# Point changes in a minibinder against a hemerythrin-like protein

The binder covered a largely helical surface of the hemerythrin-like metal-binding domain protein from Solimonas aquatica. In this patch, leucine, valine, methionine and aromatic side chains lay among histidines and charged residues. The binder was a 71-residue miniprotein with three helices. All structures and effects on binding described here were computed, not measured.

Target sequence: MLSFIDHYALAVGQGNSRRELIALLKQVSDYERVHRKEEEALMERLQYPGLAAHRQEHDRLMARIAELLLRVRNADEPAVRETEGLLKTSFMEHLAGPDAEFHLFLSQRRGGALRD

Starting design: SLHEEYLRVFPGAAKLMNLILSAEEQLKFAEMYRKAGLEFMADDPEAQKKIEKVFDERRKVLEKQAKEENQ

Modelled complex:
Amino acid sequence: MLSFIDHYALAVGQGNSRRELIALLKQVSDYERVHRKEEEALMERLQYPGLAAHRQEHDRLMARIAELLLRVRNADEPAVRETEGLLKTSFMEHLAGPDAEFHLFLSQRRGGALRD
Amino acid sequence: SLHEEYLRVFPGAAKLMNLILSAEEQLKFAEMYRKAGLEFMADDPEAQKKIEKVFDERRKVLEKQAKEENQ
Repeated sequence: MLSFIDHYALAVGQGNSRRELIALLKQVSDYERVHRKEEEALMERLQYPGLAAHRQEHDRLMARIAELLLRVRNADEPAVRETEGLLKTSFMEHLAGPDAEFHLFLSQRRGGALRD
Repeated sequence: SLHEEYLRVFPGAAKLMNLILSAEEQLKFAEMYRKAGLEFMADDPEAQKKIEKVFDERRKVLEKQAKEENQ
């Protein structure tokens, strides 16, 4: 079975066809939709004070993916290639900022924060 | 259990990172998840063992990929 790792390597190479990049963006959108539900559920269970703000960041990320998908469908070739970089930048910023803030909160709670 | 809930978050993140980031970039964020999980479960050594195992397996995969990407 081909892994998603093989798909990612092709995307990083920036030689993807328009069709391949459209498929990648749809796949990223589907995975993000599932991932955010799991992450937000954990935040809700832990009563993370930043949950509402983090949901907004997820909404912005989903909107960015949708915008990039429209661009790839309608753009010239330079704009198609630019889209891969924007996707990567958007996710790296989310991982380094909002996600890092949640992980700092996790490290400070020490697993004993469930209500009783 | 709470450690199982935490561990379900990482596979989703890993799938996204696999599609978007190089293996070398992923190693940095995988370490962030590992460190946070171990601190989160500081009072539960059995949960820490499970977290370590998951991230050790992931690290091995990414290190192999990073070598291939550098060739």

Each mutant was made from the current lead, initially the starting design, and compared with it.

## L21F

Introduced into the current lead, L21F produced no net change in predicted binding. Leu21, in the loop after the binder's first helix, had rested against target Lys88 and Met92. Phenylalanine also reached target Phe91 and Leu95, but the binder shifted, and its Val9 and Ala13 lost their backbone hydrogen bonds to target His35. Gains and losses may have cancelled, and leucine was kept.

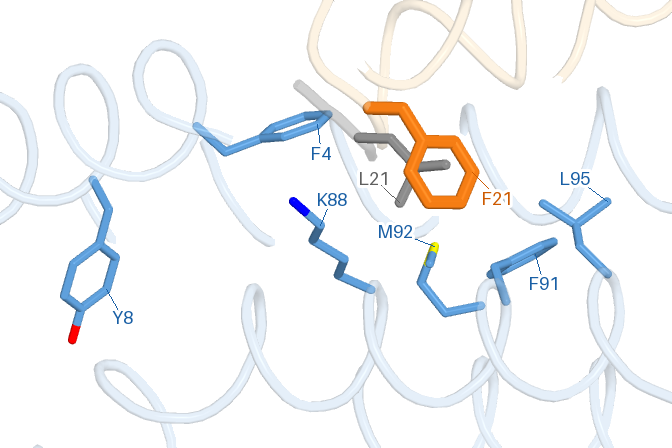
L21F near target Lys88, Phe91, Met92 and Leu95, with the old side chain in gray, the new one in orange and target residues in blue. These views use one predicted model apiece and draw its polar contacts as dashes; the text goes by what most predictions agree on, which may be fewer bonds.

## E5R

Here E5R sharply lowered predicted binding. Glu5, in the binder's first helix, had formed a salt bridge with target Arg45. The mutant could not be placed reliably on the target, so its contacts were unknown. Replacing an attractive charge pair with two neighboring positive charges was the likely cause. Glutamate stayed.

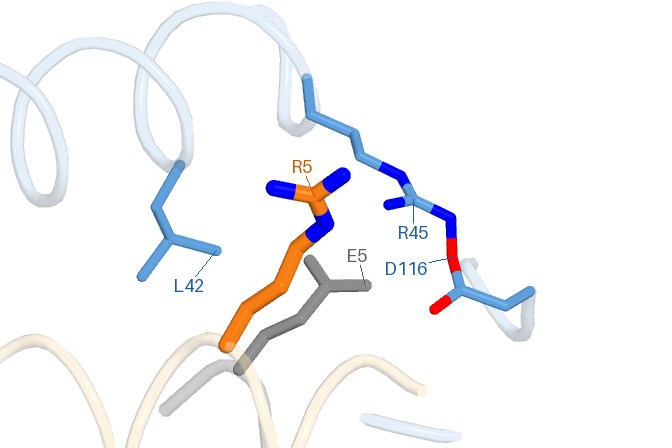
E5R with target Leu42, Arg45 and Asp116.

## L19K

As for L19K, the binder was predicted to bind far worse, and the change was dropped. Leu19, late in the first helix, had nestled among target Leu24, Gln27, Val28 and Tyr31. No trustworthy arrangement of the complex emerged with lysine. It may have given up leucine's nonpolar packing without finding a polar partner in return.

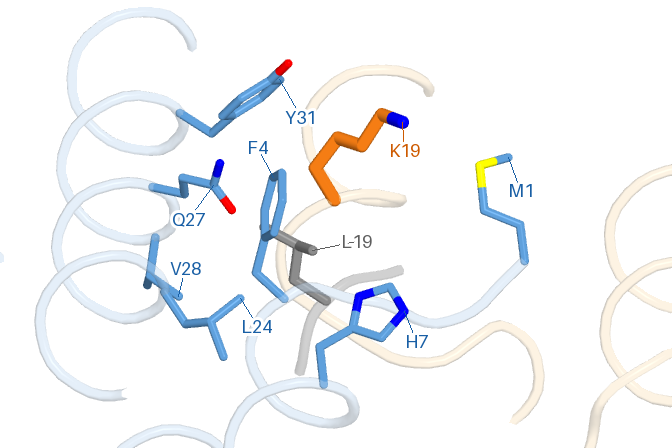
L19K with target Leu24, Gln27, Val28 and Tyr31.

## Y6F

Y6F produced a gain in predicted binding and became the current lead. Both tyrosine and phenylalanine at this first-helix position lay against target Leu106. Removing the hydroxyl plausibly suited that nonpolar neighbor, since burying a polar group without a partner is costly. The binder also settled differently, bringing its Phe29 against target Met92, so the benefit may have been partly indirect.

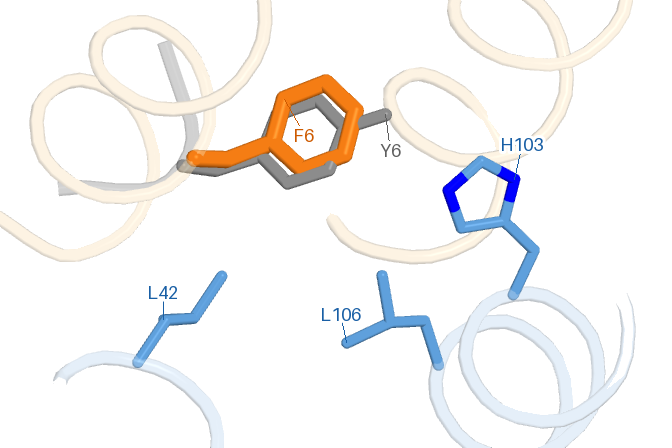
Y6F with target Leu42, His103 and Leu106.

## F29L

Here F29L greatly reduced predicted binding. Phe29, in the binder's second helix, had spanned target Met92, Leu95 and Ala96, whereas leucine touched only Leu95. Binder Met17 also lost target Leu95, and binder Glu25 lost a contact it had with target Met92. Leucine was still hydrophobic, so its shape and reach seemed the likelier problem. Phenylalanine was retained.

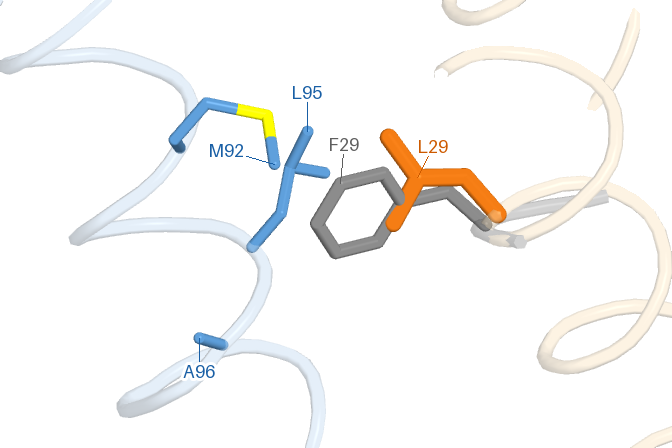
F29L with target Met92, Leu95 and Ala96.

## Y33V

With Y33V, the binder ended up binding worse in the prediction. Tyr33, in the second helix, had leaned on target His103, which the short valine only grazed. Binder Met17, Glu25 and Phe29 also lost contact with target Leu95, Met92 and Ala96, respectively. A large ring here probably helped seat the surrounding residues, and tyrosine stayed.

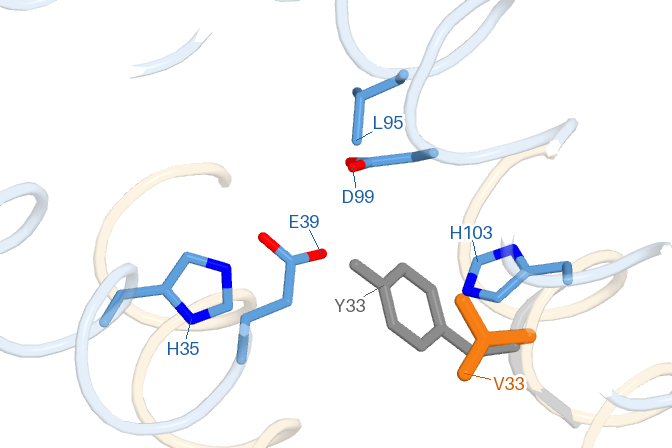
Y33V with target Leu95, Asp99 and His103.

## P11K

Introduced into the current lead, P11K produced a gain in predicted binding and was carried forward alongside Y6F. Neither proline nor lysine at this first-helix position held a stable contact with the target, so the interface offered no direct explanation. Proline lacks the backbone amide hydrogen used in helical hydrogen bonding, and replacing it may have steadied the helix.

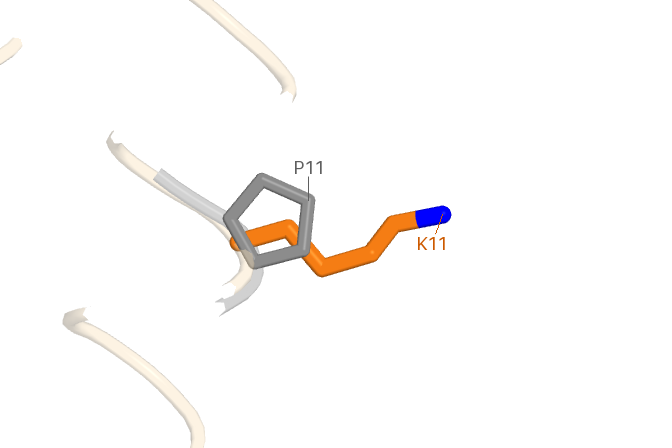
P11K, with no target residue close enough to be drawn.

## V9H

Here V9H lowered predicted binding and was not kept. Val9, in the first helix, had packed against target Glu38, Glu39 and Leu42 while its backbone hydrogen-bonded to target His35. Histidine kept Glu39 and Leu42, reached target Phe102 and hydrogen-bonded to target His103, but lost Glu38 and the His35 bond. The new contacts apparently did not make up for the fit of the compact valine.

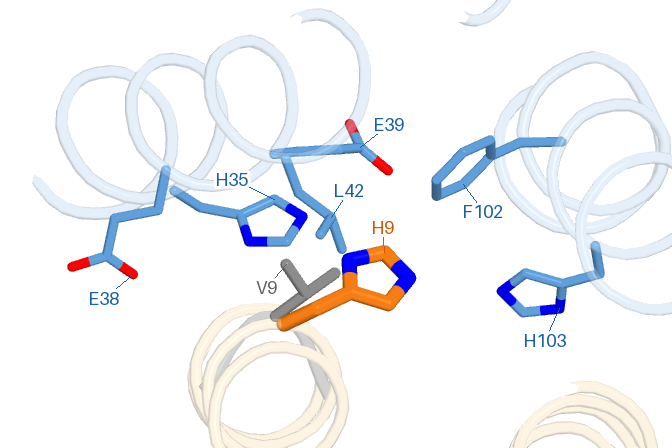
V9H with target His35, Glu38, Glu39, Leu42, Phe102 and His103.

## E25K

As for E25K, the binder was expected to bind about as well as before. Glu25, in the second helix, had formed a salt bridge with target Lys88 and touched target Met92. Lysine kept only the Met92 contact. The bridge thus appeared dispensable, perhaps because flexible side chains near solvent can move away from a like charge. The lead kept glutamate.

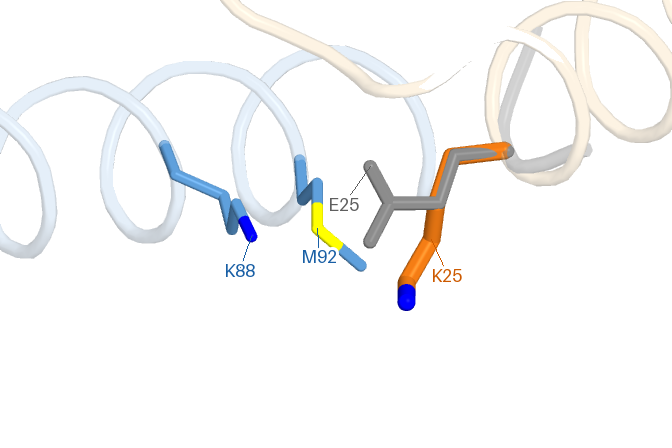
E25K with target Lys88 and Met92.

## Q65N

Q65N produced no net change in predicted binding and was set aside. Gln65, in the binder's third helix, had no lasting contact with the target, and neither did the shorter asparagine. Binder Glu25 slipped off target Met92 at no evident cost, suggesting that this contact mattered little on its own.

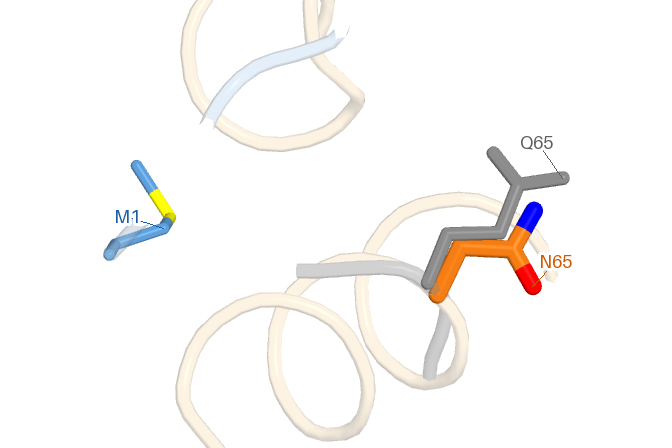
Q65N with target Met1.

## Q65V

Here Q65V kept predicted binding steady. Unlike glutamine, valine at this third-helix position touched target Tyr8. A small nonpolar group can pack favorably on an aromatic ring, but this contact lay outside the main patch and seemed to add little. Glutamine remained.

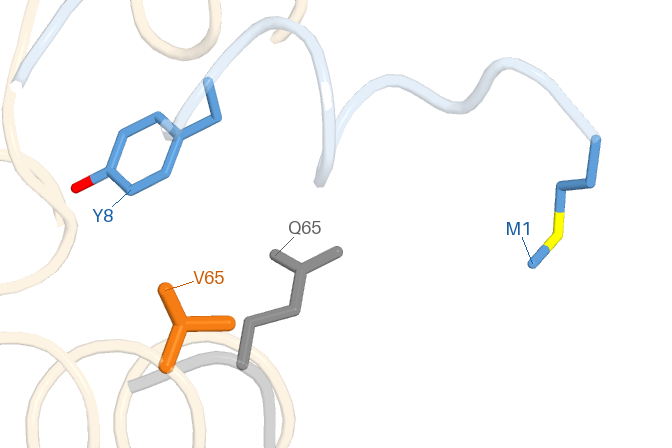
Q65V with target Met1 and Tyr8.

## F29I

With F29I, the binder's predicted binding ended up about where it had been. Isoleucine held target Met92 and Leu95 from the second helix, giving up Ala96. Binder Met17 and Glu25 lost the same contacts as in F29L, so those losses alone could not explain that mutant's large drop. Isoleucine's hold on Met92 was the visible difference, suggesting that bridging Met92 and Leu95 mattered more than aromaticity. The lead kept phenylalanine.

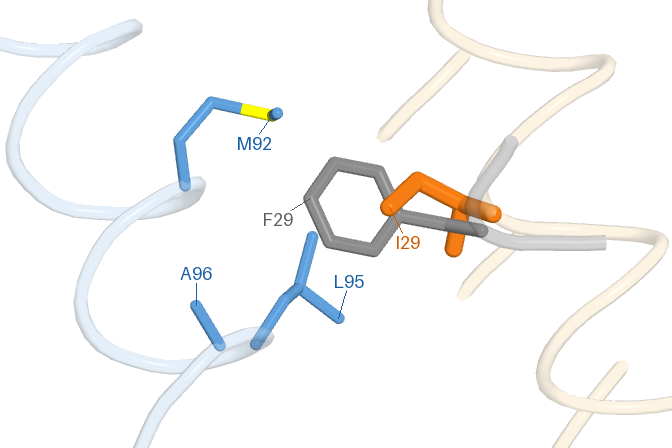
F29I with target Met92, Leu95 and Ala96.

## A36E

Introduced into the current lead, A36E produced a large loss in predicted binding and was discarded. Ala36, in the second helix, had sat against target His103. Glutamate still touched it, but binder Glu25, Phe29 and Ala42 came away from target Met92, Ala96 and Arg110, respectively. Losses on both sides of the change suggested that the longer, charged side chain disturbed the seating of the whole helix.

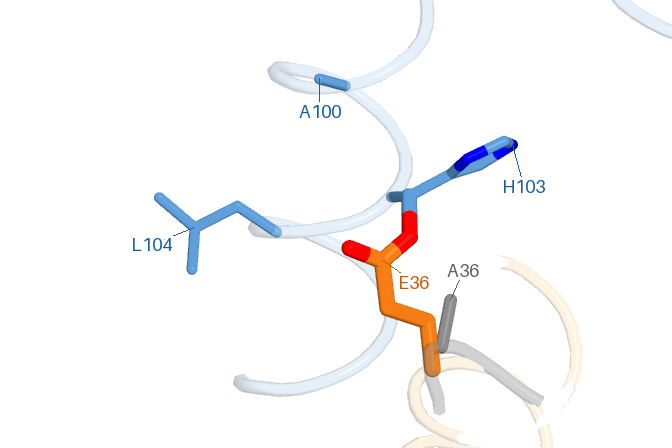
A36E with target Ala100, His103 and Leu104.

## L19R

Here L19R held predicted binding level. Arginine gave up the first-helix leucine's packing on target Val28 and Tyr31, but kept target Leu24 and hydrogen-bonded to target Gln27. That bond may have supplied compensation that lysine could not. Positive charge alone therefore did not explain the L19K result. Leucine stayed in the lead.

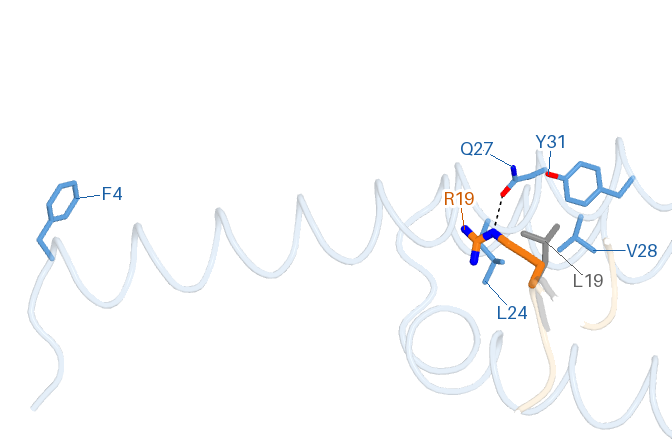
L19R with target Leu24, Gln27, Val28 and Tyr31.

## D43W

As for D43W, the binder was predicted to bind much as before. Asp43, in the loop after the second helix, had formed a salt bridge with target Arg110 in the starting design but only brushed it in the current lead. Tryptophan lay against target Gly111 and Arg115, while binder Ala42 lost Arg110. The target's probably mobile tail seemed to offer little to a large ring, and the change was not adopted.

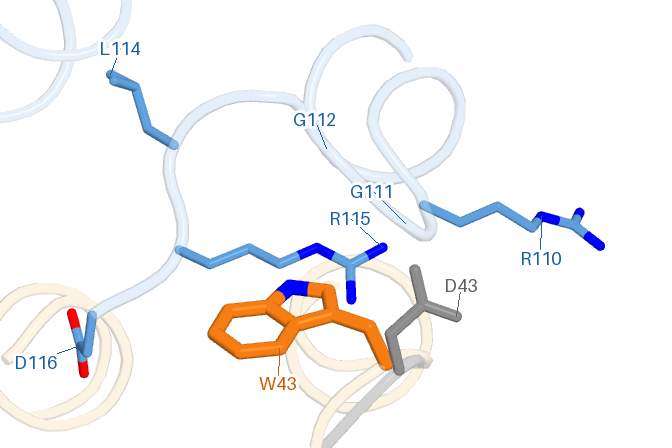
D43W with target Arg110, Gly111, Leu114 and Arg115.

## A36N

A36N produced a loss in predicted binding, though a smaller one than A36E. Asparagine kept alanine's contact with target His103 and added a hydrogen bond to it, but binder Met32, a turn away on the second helix, lost its own contact with that histidine. Since a neutral and a charged replacement both fared worse, added size or polarity was the likely shared problem. Alanine was kept.

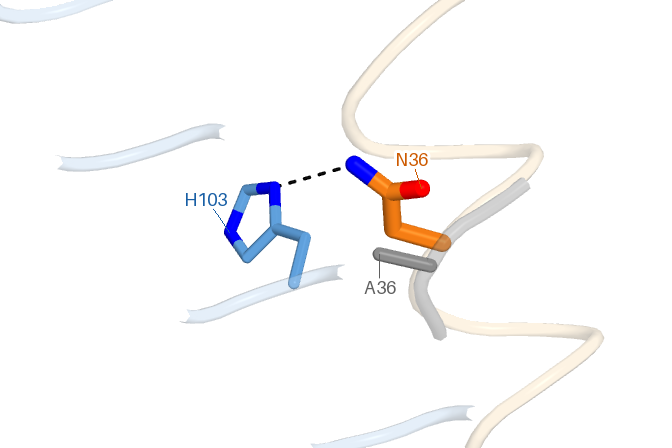
A36N with target His103.

## E69Q

Here E69Q left predicted binding unchanged. Glu69, near the end of the third helix, made no persistent contact with the target, nor did glutamine. With no steady partner across the interface, the charge apparently mattered little. The current lead was retained.

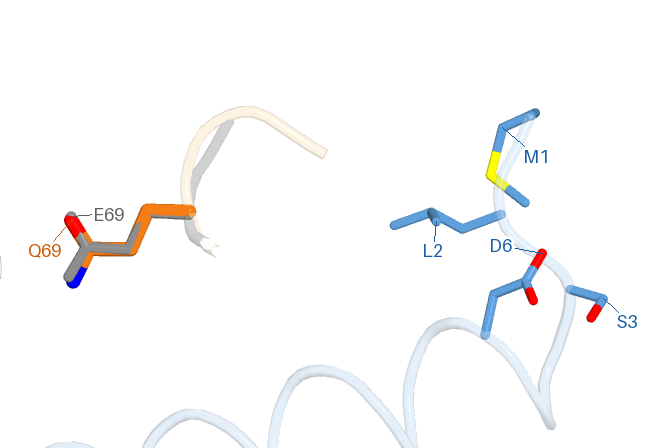
E69Q with target Met1, Leu2, Ser3 and Asp6.

## L2N

With L2N, the binder ended up with about the same predicted binding. Binder Leu2, at the start of the first helix, had rested on target Arg45. Asparagine instead hydrogen-bonded to Arg45 and to the backbone of target Gly111. Elsewhere, binder Lys11 touched target Leu2, and binder Leu19 formed a backbone hydrogen bond with target Val12. Polar bonds seemed to serve this edge about as well as packing, and leucine stayed.

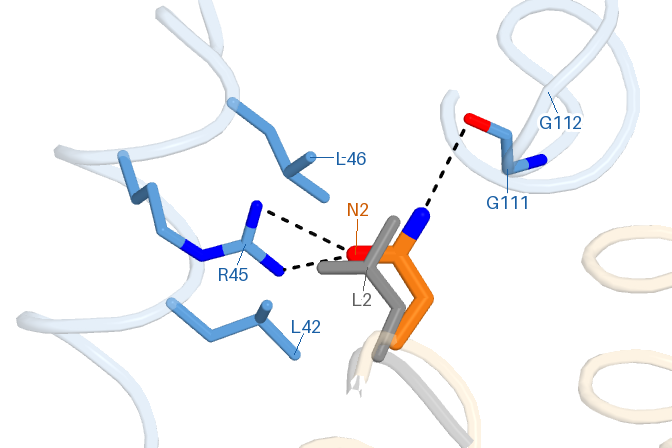
L2N with target Arg45, Leu46 and Gly111.

## Y33F

Introduced into the current lead, Y33F produced no net change in predicted binding and was not carried forward. Phenylalanine kept the second-helix contact with target His103 and also reached target Leu95. Taken with Y33V, this suggested that the ring was the useful part of Tyr33 and its hydroxyl was optional.

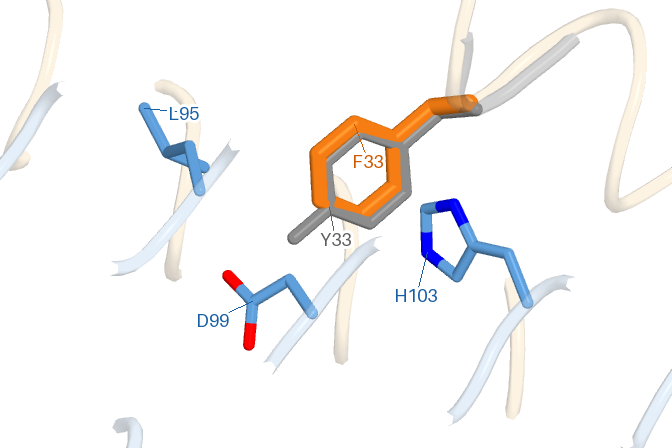
Y33F with target Leu95, Asp99 and His103.

## The resulting design

The best design was Y6F/P11K. It had a confidently modelled interface and was predicted to bind far better than the starting design.

Final sequence: SLHEEFLRVFKGAAKLMNLILSAEEQLKFAEMYRKAGLEFMADDPEAQKKIEKVFDERRKVLEKQAKEENQ

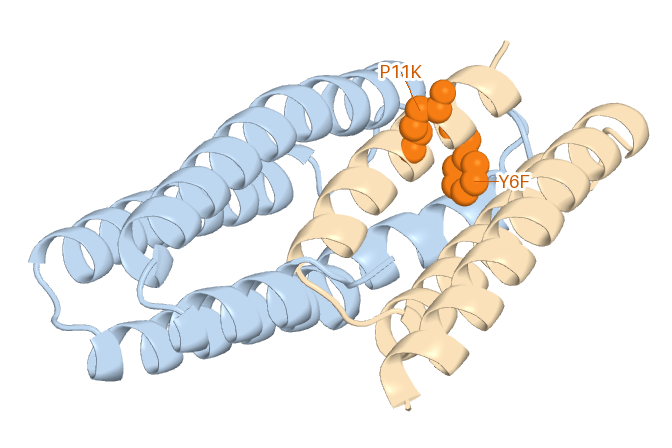
The whole final complex, with the target in pale blue, the binder in pale orange and the side chains that differ from the start as orange spheres.

## What this target wants from a binder

The predictions favored a largely nonpolar face built from the binder's first two helices. Binder Leu16 and Ile20 covered the region around target Val28 and Phe91, though neither was varied. Beside them, position 19 accepted leucine or an arginine that bonded to target Gln27, but not lysine.

Along the rest of the first helix, the predictions favored Glu5 opposite target Arg45, phenylalanine over tyrosine at position 6 against target Leu106, and a compact Val9 with its backbone bonded to target His35. Lysine was preferred to proline at position 11, possibly for the sake of the helix itself.

On the second helix, they favored a hydrophobic residue at position 29 that reached both target Met92 and Leu95, as phenylalanine and isoleucine did. Target His103 was best met by an aromatic ring at position 33 and a small alanine at position 36.

The changes to avoid, by these predictions, were charge reversal at position 5, histidine at 9, lysine at 19, leucine at 29, valine at 33 and larger polar residues at 36. Binder positions 2, 21, 25, 43, 65 and 69 tolerated the changes tried, and added contacts there brought no predicted gain.